Researcher: How does a small helical binder cover greasy side chains that lie among charged ones, without burying a charge unpaired? That is the problem posed by this site on an arthropod EF-hand domain-containing protein.

The target sequence is: MAYSWDNRVAFVVRYLYDIDNNGYLDAHDFVCLALRTCVLEGKGDCSAGRLQKYQHVMLSLWEEIAQLADFDKDGMITVDEFKQAVKNSCVGRRYEEFPQAMKAFIETNFRMIDINADGVIAIEEYRYDCVQRMVLEDIKEIDEAYYSLLNDDDRRKGGLTLSRYQELFAQFLGDESEDVQAKHLFGPLEA

The starting minibinder, 64 residues long, is: SYKEIAIKYLIAAIELFSRILKYLRKKIEETKDDPEEYKVYKPLFKFFDYKKNKLEKQLKRNLQ

Predicted starting complex, target first:
Amino acid sequence: MAYSWDNRVAFVVRYLYDIDNNGYLDAHDFVCLALRTCVLEGKGDCSAGRLQKYQHVMLSLWEEIAQLADFDKDGMITVDEFKQAVKNSCVGRRYEEFPQAMKAFIETNFRMIDINADGVIAIEEYRYDCVQRMVLEDIKEIDEAYYSLLNDDDRRKGGLTLSRYQELFAQFLGDESEDVQAKHLFGPLEA
Amino acid sequence: SYKEIAIKYLIAAIELFSRILKYLRKKIEETKDDPEEYKVYKPLFKFFDYKKNKLEKQLKRNLQ
Repeated sequence: MAYSWDNRVAFVVRYLYDIDNNGYLDAHDFVCLALRTCVLEGKGDCSAGRLQKYQHVMLSLWEEIAQLADFDKDGMITVDEFKQAVKNSCVGRRYEEFPQAMKAFIETNFRMIDINADGVIAIEEYRYDCVQRMVLEDIKEIDEAYYSLLNDDDRRKGGLTLSRYQELFAQFLGDESEDVQAKHLFGPLEA
Repeated sequence: SYKEIAIKYLIAAIELFSRILKYLRKKIEETKDDPEEYKVYKPLFKFFDYKKNKLEKQLKRNLQ
């Protein structure tokens, strides 16, 4: 199913930059993810200071995942080991109970989407993220997905604040139900 | 219209990826004698080049 917990976690793995899609992750993938994040946030520029900041975030995330999932300590984990680590550390937990590096990663993602840095992901930023990341072109479907994420308070505030984004991300990874509000957090997913 | 909105975001994404590819091309040349850095920049160039090509195809379809 497109919105099953397994598919949602697999989507996050693709975001973590498994280039060769060979079924494992290593520290190199996270170094690449840091640079990718740096150039995207910098709109084509990447200073040494900003790169160092993102390297700290992404390598801390790698270390957390490897401690949970790299059972033979060879510096590589499979996609299935990653799914098990997410299940052990995120399923059934609220955001506040997530591992510290995961929280930093989630906050970094919010800042990358919130292009105008006004503290709220509005429909325009959600549309752009869907087009840029997912190569989607059906704006009506994108808009419907965006509004499905919002509660009444979100509508009054003009979109998703950091705290709401964090709550939805935690639901995306931590609620094994297919029918979660957060299922469209990264746009409409296709099987 | 939704078509006009899609064109706007496609153009913005293509322009962003063009700037990223220019940066990465420069870094690849600057680090060609440093394998540790070079092997980070080269795969990312291929990644963004591939995505830019996909976005350009979508833009062409929307302009027809």

Modeller: The binder lays two helices across that mixed surface. All the structures and binding effects we discuss come from computation, not measurement. Each variant is compared with the working design, meaning the best so far.

Researcher: Binder Lys54, on the second helix, rests against target Val135. Does predicted binding rise with tryptophan in place of Lys54?

Modeller: No, it is predicted to stay flat, so lysine stays. The tryptophan and binder Tyr50 both reach target Met134, but binder Leu10 and Ala13 lose their contacts. The gains and losses may cancel.

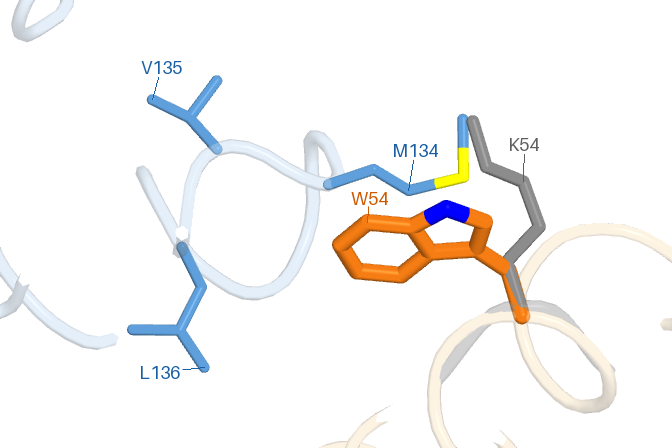
Tryptophan in place of Lys54 is shown near target Met134 and Val135, with the old side chain gray, the new one orange and target residues blue. Only one of the repeated predictions is pictured each time, with dashes for its possible hydrogen bonds; only those that persist from model to model count as bonds in the text.

Researcher: Binder Ala6, on the first helix, touches target Ile139, and binder Lys39, on the second, touches target His28. Would you expect isoleucine in place of Ala6, with glutamine in place of Lys39, to destabilise the complex?

Modeller: No, predicted stability stays about the same, and neither edit is kept. Isoleucine adds contact with target Val131 and Glu137, while glutamine makes a backbone hydrogen bond with target His28. The added contacts bring no evident benefit.

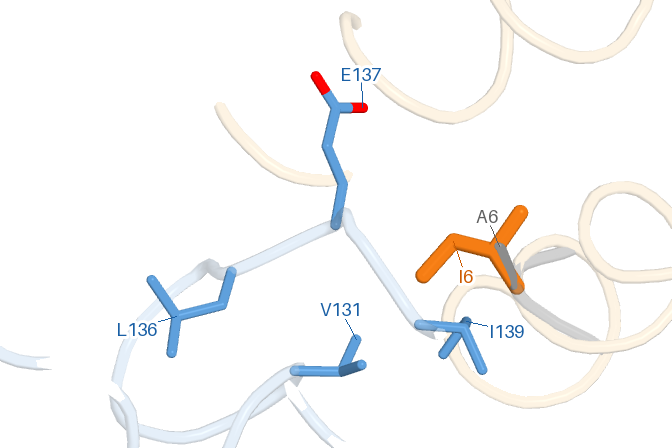
Isoleucine in place of Ala6 is shown with target Val131, Glu137 and Ile139.

Researcher: Binder Ile5 lies against target Arg127 and Ile139, while binder Pro43 only grazes target Ile19. Would one anticipate weaker binding with methionine in place of Ile5 and serine in place of Pro43?

Modeller: No, one would anticipate better binding, and both edits enter the working design. Methionine keeps the same partners, and serine hydrogen-bonds to target His28. Elsewhere, binder Tyr9 reaches target Ile139. Removing proline may also steady the second helix, since proline lacks a backbone amide hydrogen, but neither edit can be credited alone.

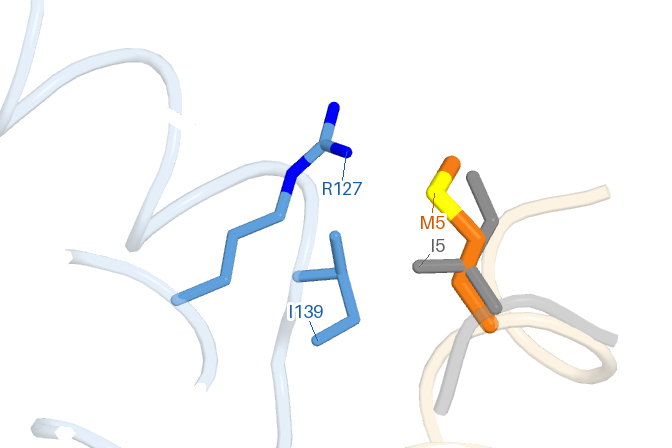
Methionine in place of Ile5 is shown with target Arg127 and Ile139.

Researcher: Binder Lys39 still leans on target His28. In what direction, if any, would arginine in place of Lys39 move binding?

Modeller: Predicted binding stays put, and lysine remains. Arginine meets the same histidine, so one long, positive side chain probably serves as well as the other.

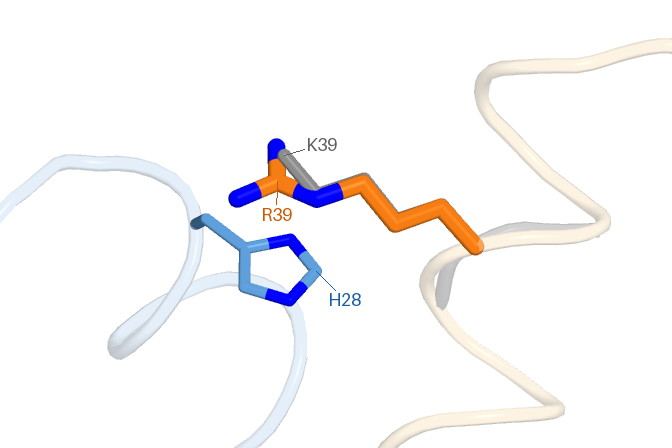
Arginine in place of Lys39 is shown beside target His28.

Researcher: Binder Gln58, late in the second helix, touches target loop residues Val135 and Glu137 and hydrogen-bonds to that valine's backbone. Any binding penalty from valine in place of Gln58?

Modeller: None; it is a predicted bonus, and the edit is carried forward. Valine gives up the hydrogen bond but touches both loop residues. A compact nonpolar group may cost less to bury and hold still than glutamine, whose bond must compete with water.

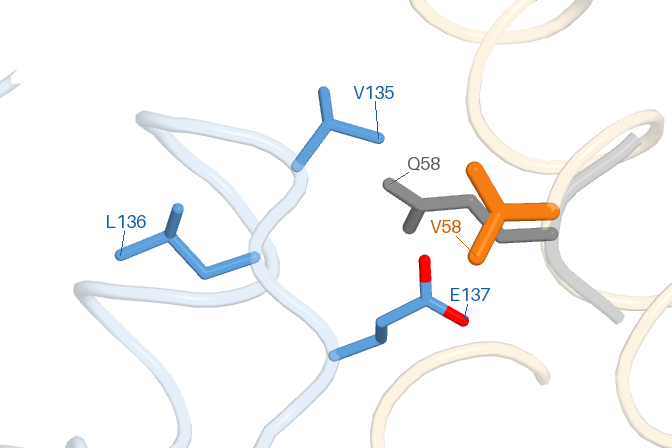
Valine in place of Gln58 is shown with target Val135, Leu136 and Glu137.

Researcher: Binder Ala6 and Lys39 contact target Ile139 and His28, respectively. If we put lysine in place of Ala6 and tyrosine in place of Lys39, does the binder hold on any differently?

Modeller: Not really; the modelled hold is much as before, so both edits are dropped. Each new residue keeps the old partner, and lysine adds a hydrogen bond to the backbone of target Leu136. Both positions seem to accept varied chemistry.

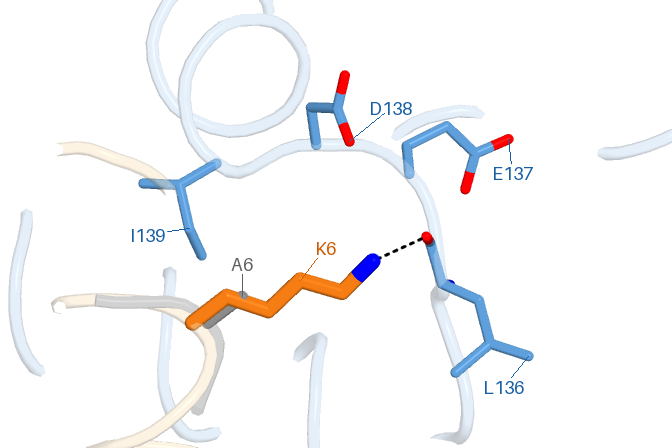
Lysine in place of Ala6 is shown with target Leu136 and Ile139.

Researcher: Binder Met5 meets target Arg127 and Ile139, and binder Ala13 meets target Tyr128 and Gln132. Does predicted binding rise with glutamate in place of Met5 and threonine in place of Ala13?

Modeller: No, the prediction is flat, and the working design stands. Glutamate forms a salt bridge with target Arg127, but threonine loses target Tyr128, and several nonpolar contacts along the first helix disappear. Those losses may offset the charge pair.

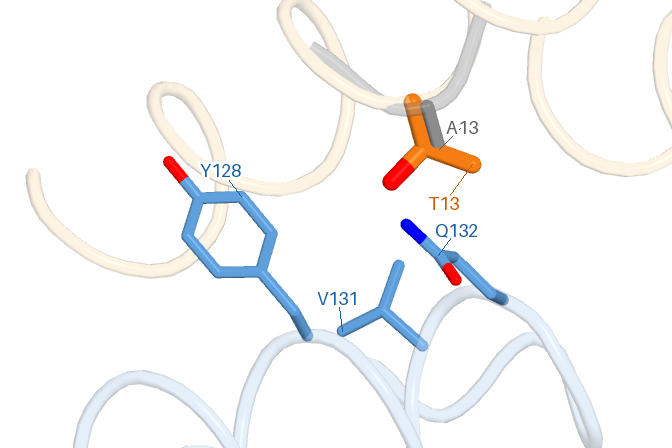
Threonine in place of Ala13 is shown with target Tyr128, Val131 and Gln132.

Researcher: Binder Lys54 and Leu55 both sit against target Val135. Would you expect arginine in place of Lys54 and methionine in place of Leu55 to destabilise the complex?

Modeller: No, computed stability is about the same, and neither is adopted. Both still touch that valine. Preserving the charge at one position and the greasy character at the other probably changes little.

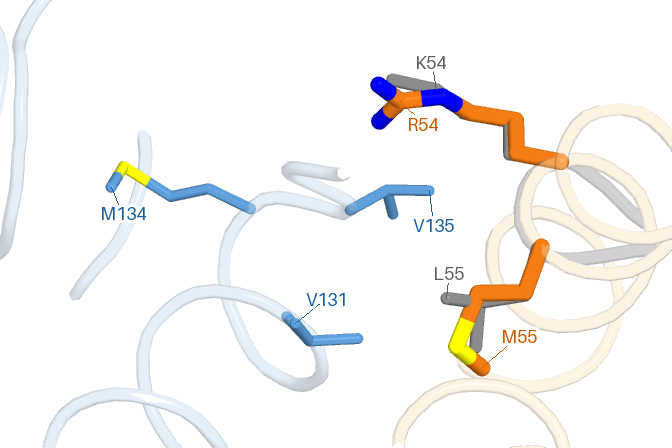
Methionine in place of Leu55 and arginine in place of Lys54 are shown near target Met134 and Val135.

Researcher: Binder Tyr23, far along the first helix, covers target Val39 and Cys46. Would one anticipate weaker binding with leucine in place of Tyr23?

Modeller: No, comparable binding is anticipated, though tyrosine stays. Leucine only brushes target Val39 and Gly44, which suggests that the ring's contacts contribute little overall.

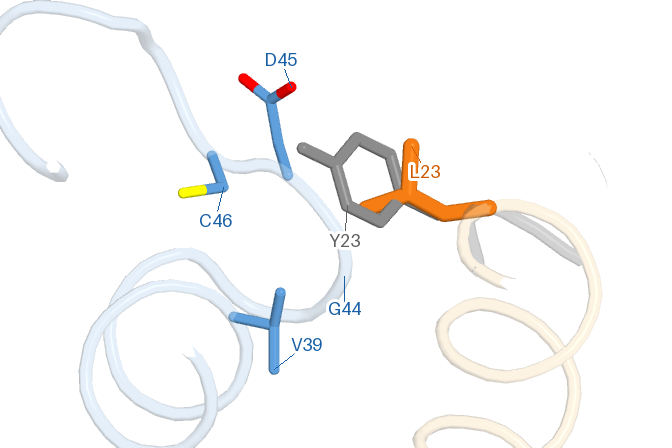
Leucine in place of Tyr23 is shown with target Val39, Gly44 and Cys46.

Researcher: Binder Tyr9, on the first helix, lies among target Arg127, Tyr128, Val131 and Ile139, and hydrogen-bonds to the arginine. Any binding penalty from lysine in place of Tyr9?

Modeller: Yes, a large predicted penalty, so tyrosine is retained. Lysine loses those partners and scarcely reaches target Glu124, while binder Met5, Ala13 and Leu55 also lose contacts. The ring probably anchors this region. A thin, charged chain cannot cover the same surface and may be repelled by target Arg127.

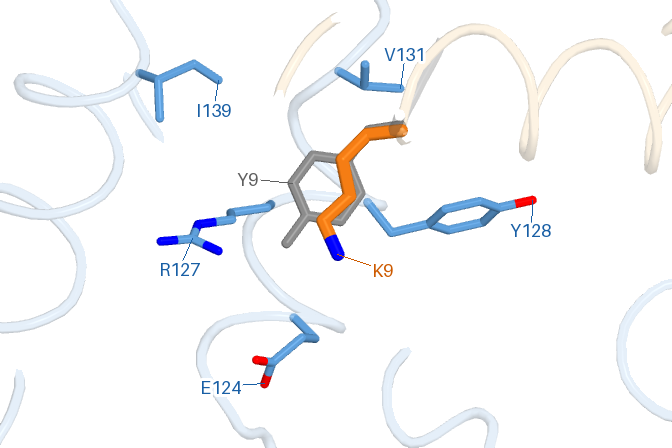
Lysine in place of Tyr9 is shown with target Glu124, Arg127, Tyr128, Val131 and Ile139.

Researcher: Binder Arg61, near the end of the second helix, forms a salt bridge with target Glu137. With alanine in place of Arg61, does the binder hold on any differently?

Modeller: Not really, according to the prediction, and arginine stays. Alanine makes no lasting contact with the target. The bridge may be worth little because water solvates both charges well when they are apart.

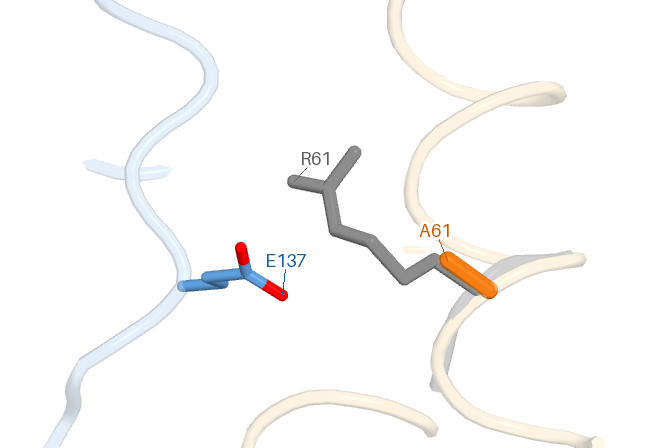
Alanine in place of Arg61 is shown with target Glu137.

Researcher: Binder Leu44, on the second helix, presses against Cys32, Leu35 and Arg36 on a target helix. Does predicted binding rise with valine in place of Leu44?

Modeller: Yes, it is predicted to rise, and valine joins the working design. Its partners are the same, so the contacts alone don't explain the gain. Perhaps the shorter side chain fits with less crowding.

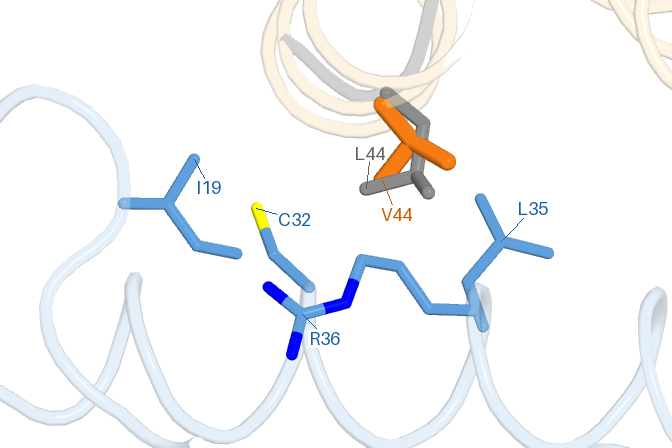
Valine in place of Leu44 is shown with target Cys32, Leu35 and Arg36.

Researcher: Binder Val44 now touches target Cys32, Leu35 and Arg36. In what direction, if any, would isoleucine in place of Val44 move binding?

Modeller: Downward, in the prediction, so valine stays. Isoleucine keeps target Cys32 and Leu35 but loses Arg36. It branches next to the backbone as valine does, yet is as large as leucine, so valine's advantage over both probably lies in its size.

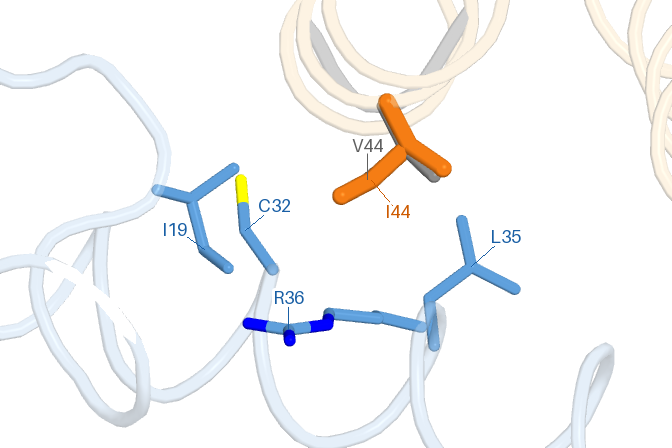
Isoleucine in place of Val44 is shown with target Cys32, Leu35 and Arg36.

Researcher: In this working design, binder Tyr23 touches target Val39 and Cys46 and hydrogen-bonds to the cysteine's backbone. Any binding penalty now from leucine in place of Tyr23?

Modeller: None is predicted, and no bonus either, so tyrosine remains. Leucine merely skims target Val39 and the loop from Gly44 to Cys46. Even the hydrogen bond appears dispensable.

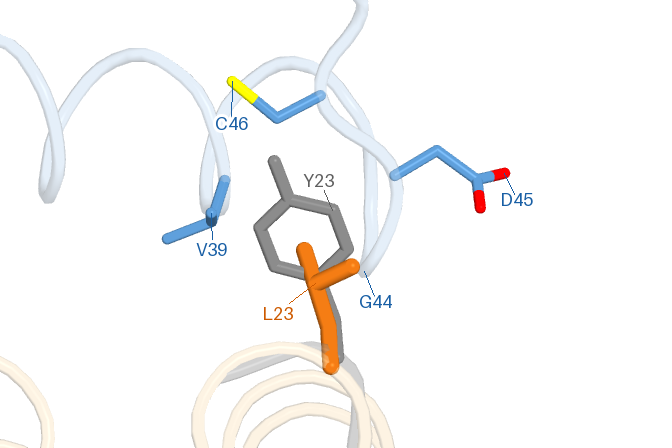
Leucine in place of Tyr23 is shown with target Val39, Gly44, Asp45 and Cys46.

Researcher: Binder Val40 contacts target Val31 and Cys32, and one turn along, binder Val44 contacts target Cys32, Leu35 and Arg36. With tyrosine in place of Val40 and phenylalanine in place of Val44, does the binder hold on any differently?

Modeller: Yes, its predicted hold is far weaker, and both valines stay. Tyrosine trades its packing for a hydrogen bond to target Gln55. Phenylalanine spreads to target His28 and Val31 and leaves Arg36, and contacts shift along the binder's first helix too. The rings may be too bulky for close seating, though their effects can't be separated.

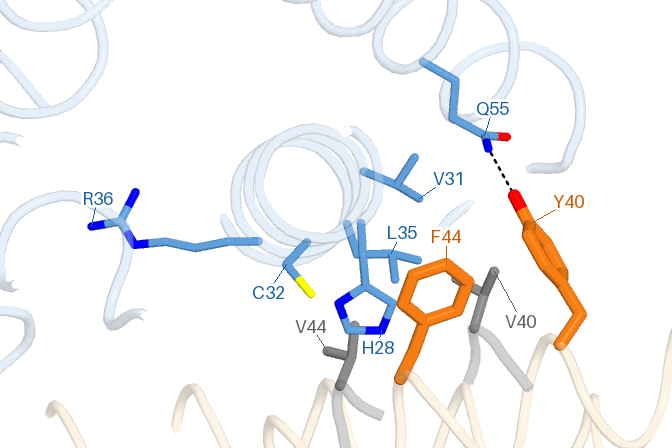
Phenylalanine in place of Val44 and tyrosine in place of Val40 are shown with target His28, Val31, Cys32, Leu35 and Gln55.

Researcher: Binder Leu55 rests on target Val131 and Val135. Would you prefer tryptophan there: in what direction would tryptophan in place of Leu55 move binding?

Modeller: Computed binding stays put, and leucine is kept. Tryptophan spans target Gln132 through Val135 and hydrogen-bonds to the backbone of target Val131. Binder Lys51, Lys54 and Val58 lose or exchange contacts, which may cancel any gain.

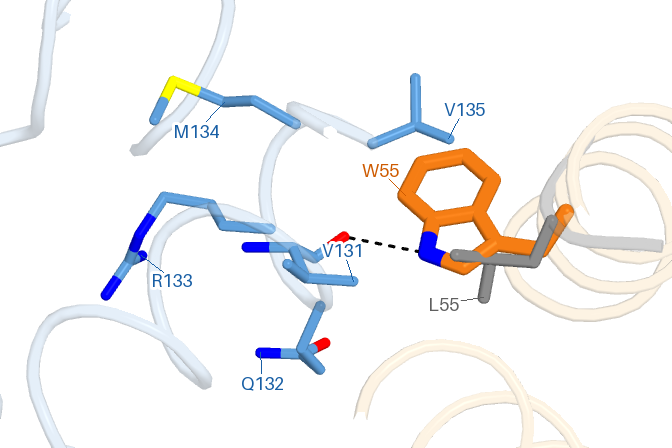
Tryptophan in place of Leu55 is shown with target Val131 through Val135.

Researcher: Binder Lys39 adjoins target His28, and binder Leu55 still meets target Val131 and Val135. Any binding penalty from arginine in place of Lys39 with lysine in place of Leu55?

Modeller: Neither a penalty nor a bonus is predicted, so the working design is unchanged. Arginine keeps the histidine contact, and lysine hydrogen-bonds to the backbones of target Val131, Gln132 and Met134. Backbone carbonyls suit a positive amine, which may make up for the lost nonpolar packing.

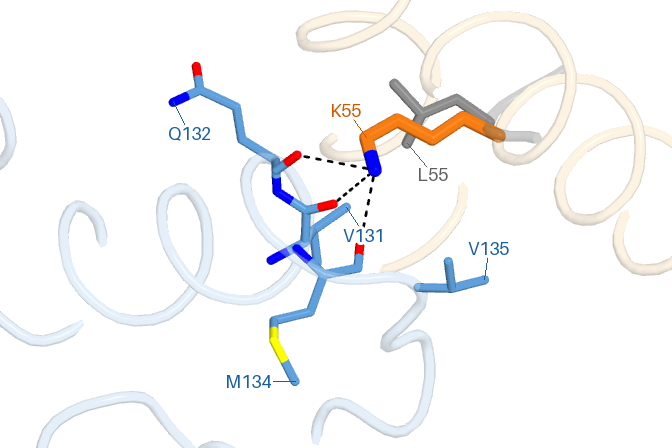
Lysine in place of Leu55 is shown with target Val131, Gln132 and Met134.

Researcher: Binder Asn62, toward the tip of the second helix, hydrogen-bonds to target Glu137. With glutamine in place of Asn62, does the binder hold on any differently?

Modeller: Not really; the expected hold is the same, and asparagine stays. Glutamine makes the same bond, so its extra reach seems unimportant.

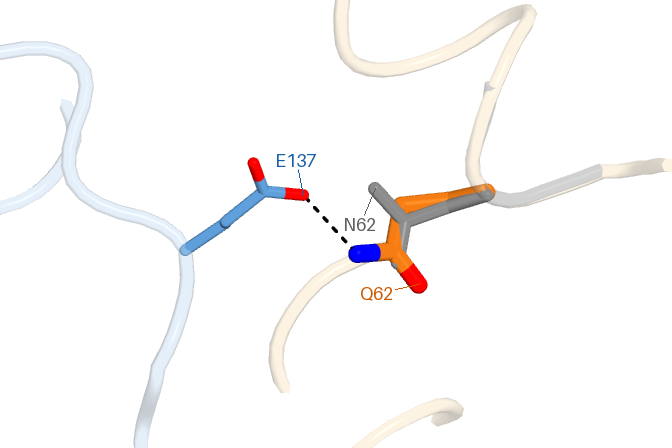
Glutamine in place of Asn62 is shown with target Glu137.

Researcher: Which design comes out best overall?

Modeller: The one with methionine in place of Ile5, serine in place of Pro43, valine in place of Leu44 and valine in place of Gln58. Its predicted binding is far better than the starting design's, and its interface is modelled with confidence.

Its sequence is: SYKEMAIKYLIAAIELFSRILKYLRKKIEETKDDPEEYKVYKSVFKFFDYKKNKLEKVLKRNLQ

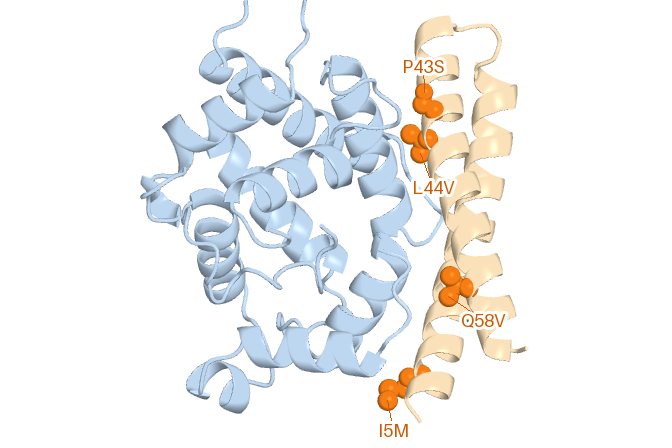
The whole final complex is shown with the target pale blue, the binder pale orange and the side chains that differ from the start as orange spheres.

Researcher: So what does this target want from a binder?

Modeller: On the first helix, the predictions favor tyrosine at position 9, its ring set among target Arg127, Tyr128, Val131 and Ile139. On the second, they favor compact nonpolar side chains: valine at 44 against target Cys32, Leu35 and Arg36, and valine at 58 beside the target loop bearing Glu137. Binder Met5 and Ser43 are favored as a pair. Binder Ile20 and Phe48 cover target Val39 and Leu40, though no variant tests them.

Binder positions 6, 23, 39, 54, 55, 61 and 62 appear tolerant, and extra contacts there bring no predicted gain. The predictions argue against lysine at 9, against side chains larger than valine at 44, and against aromatic rings at 40 and 44 together.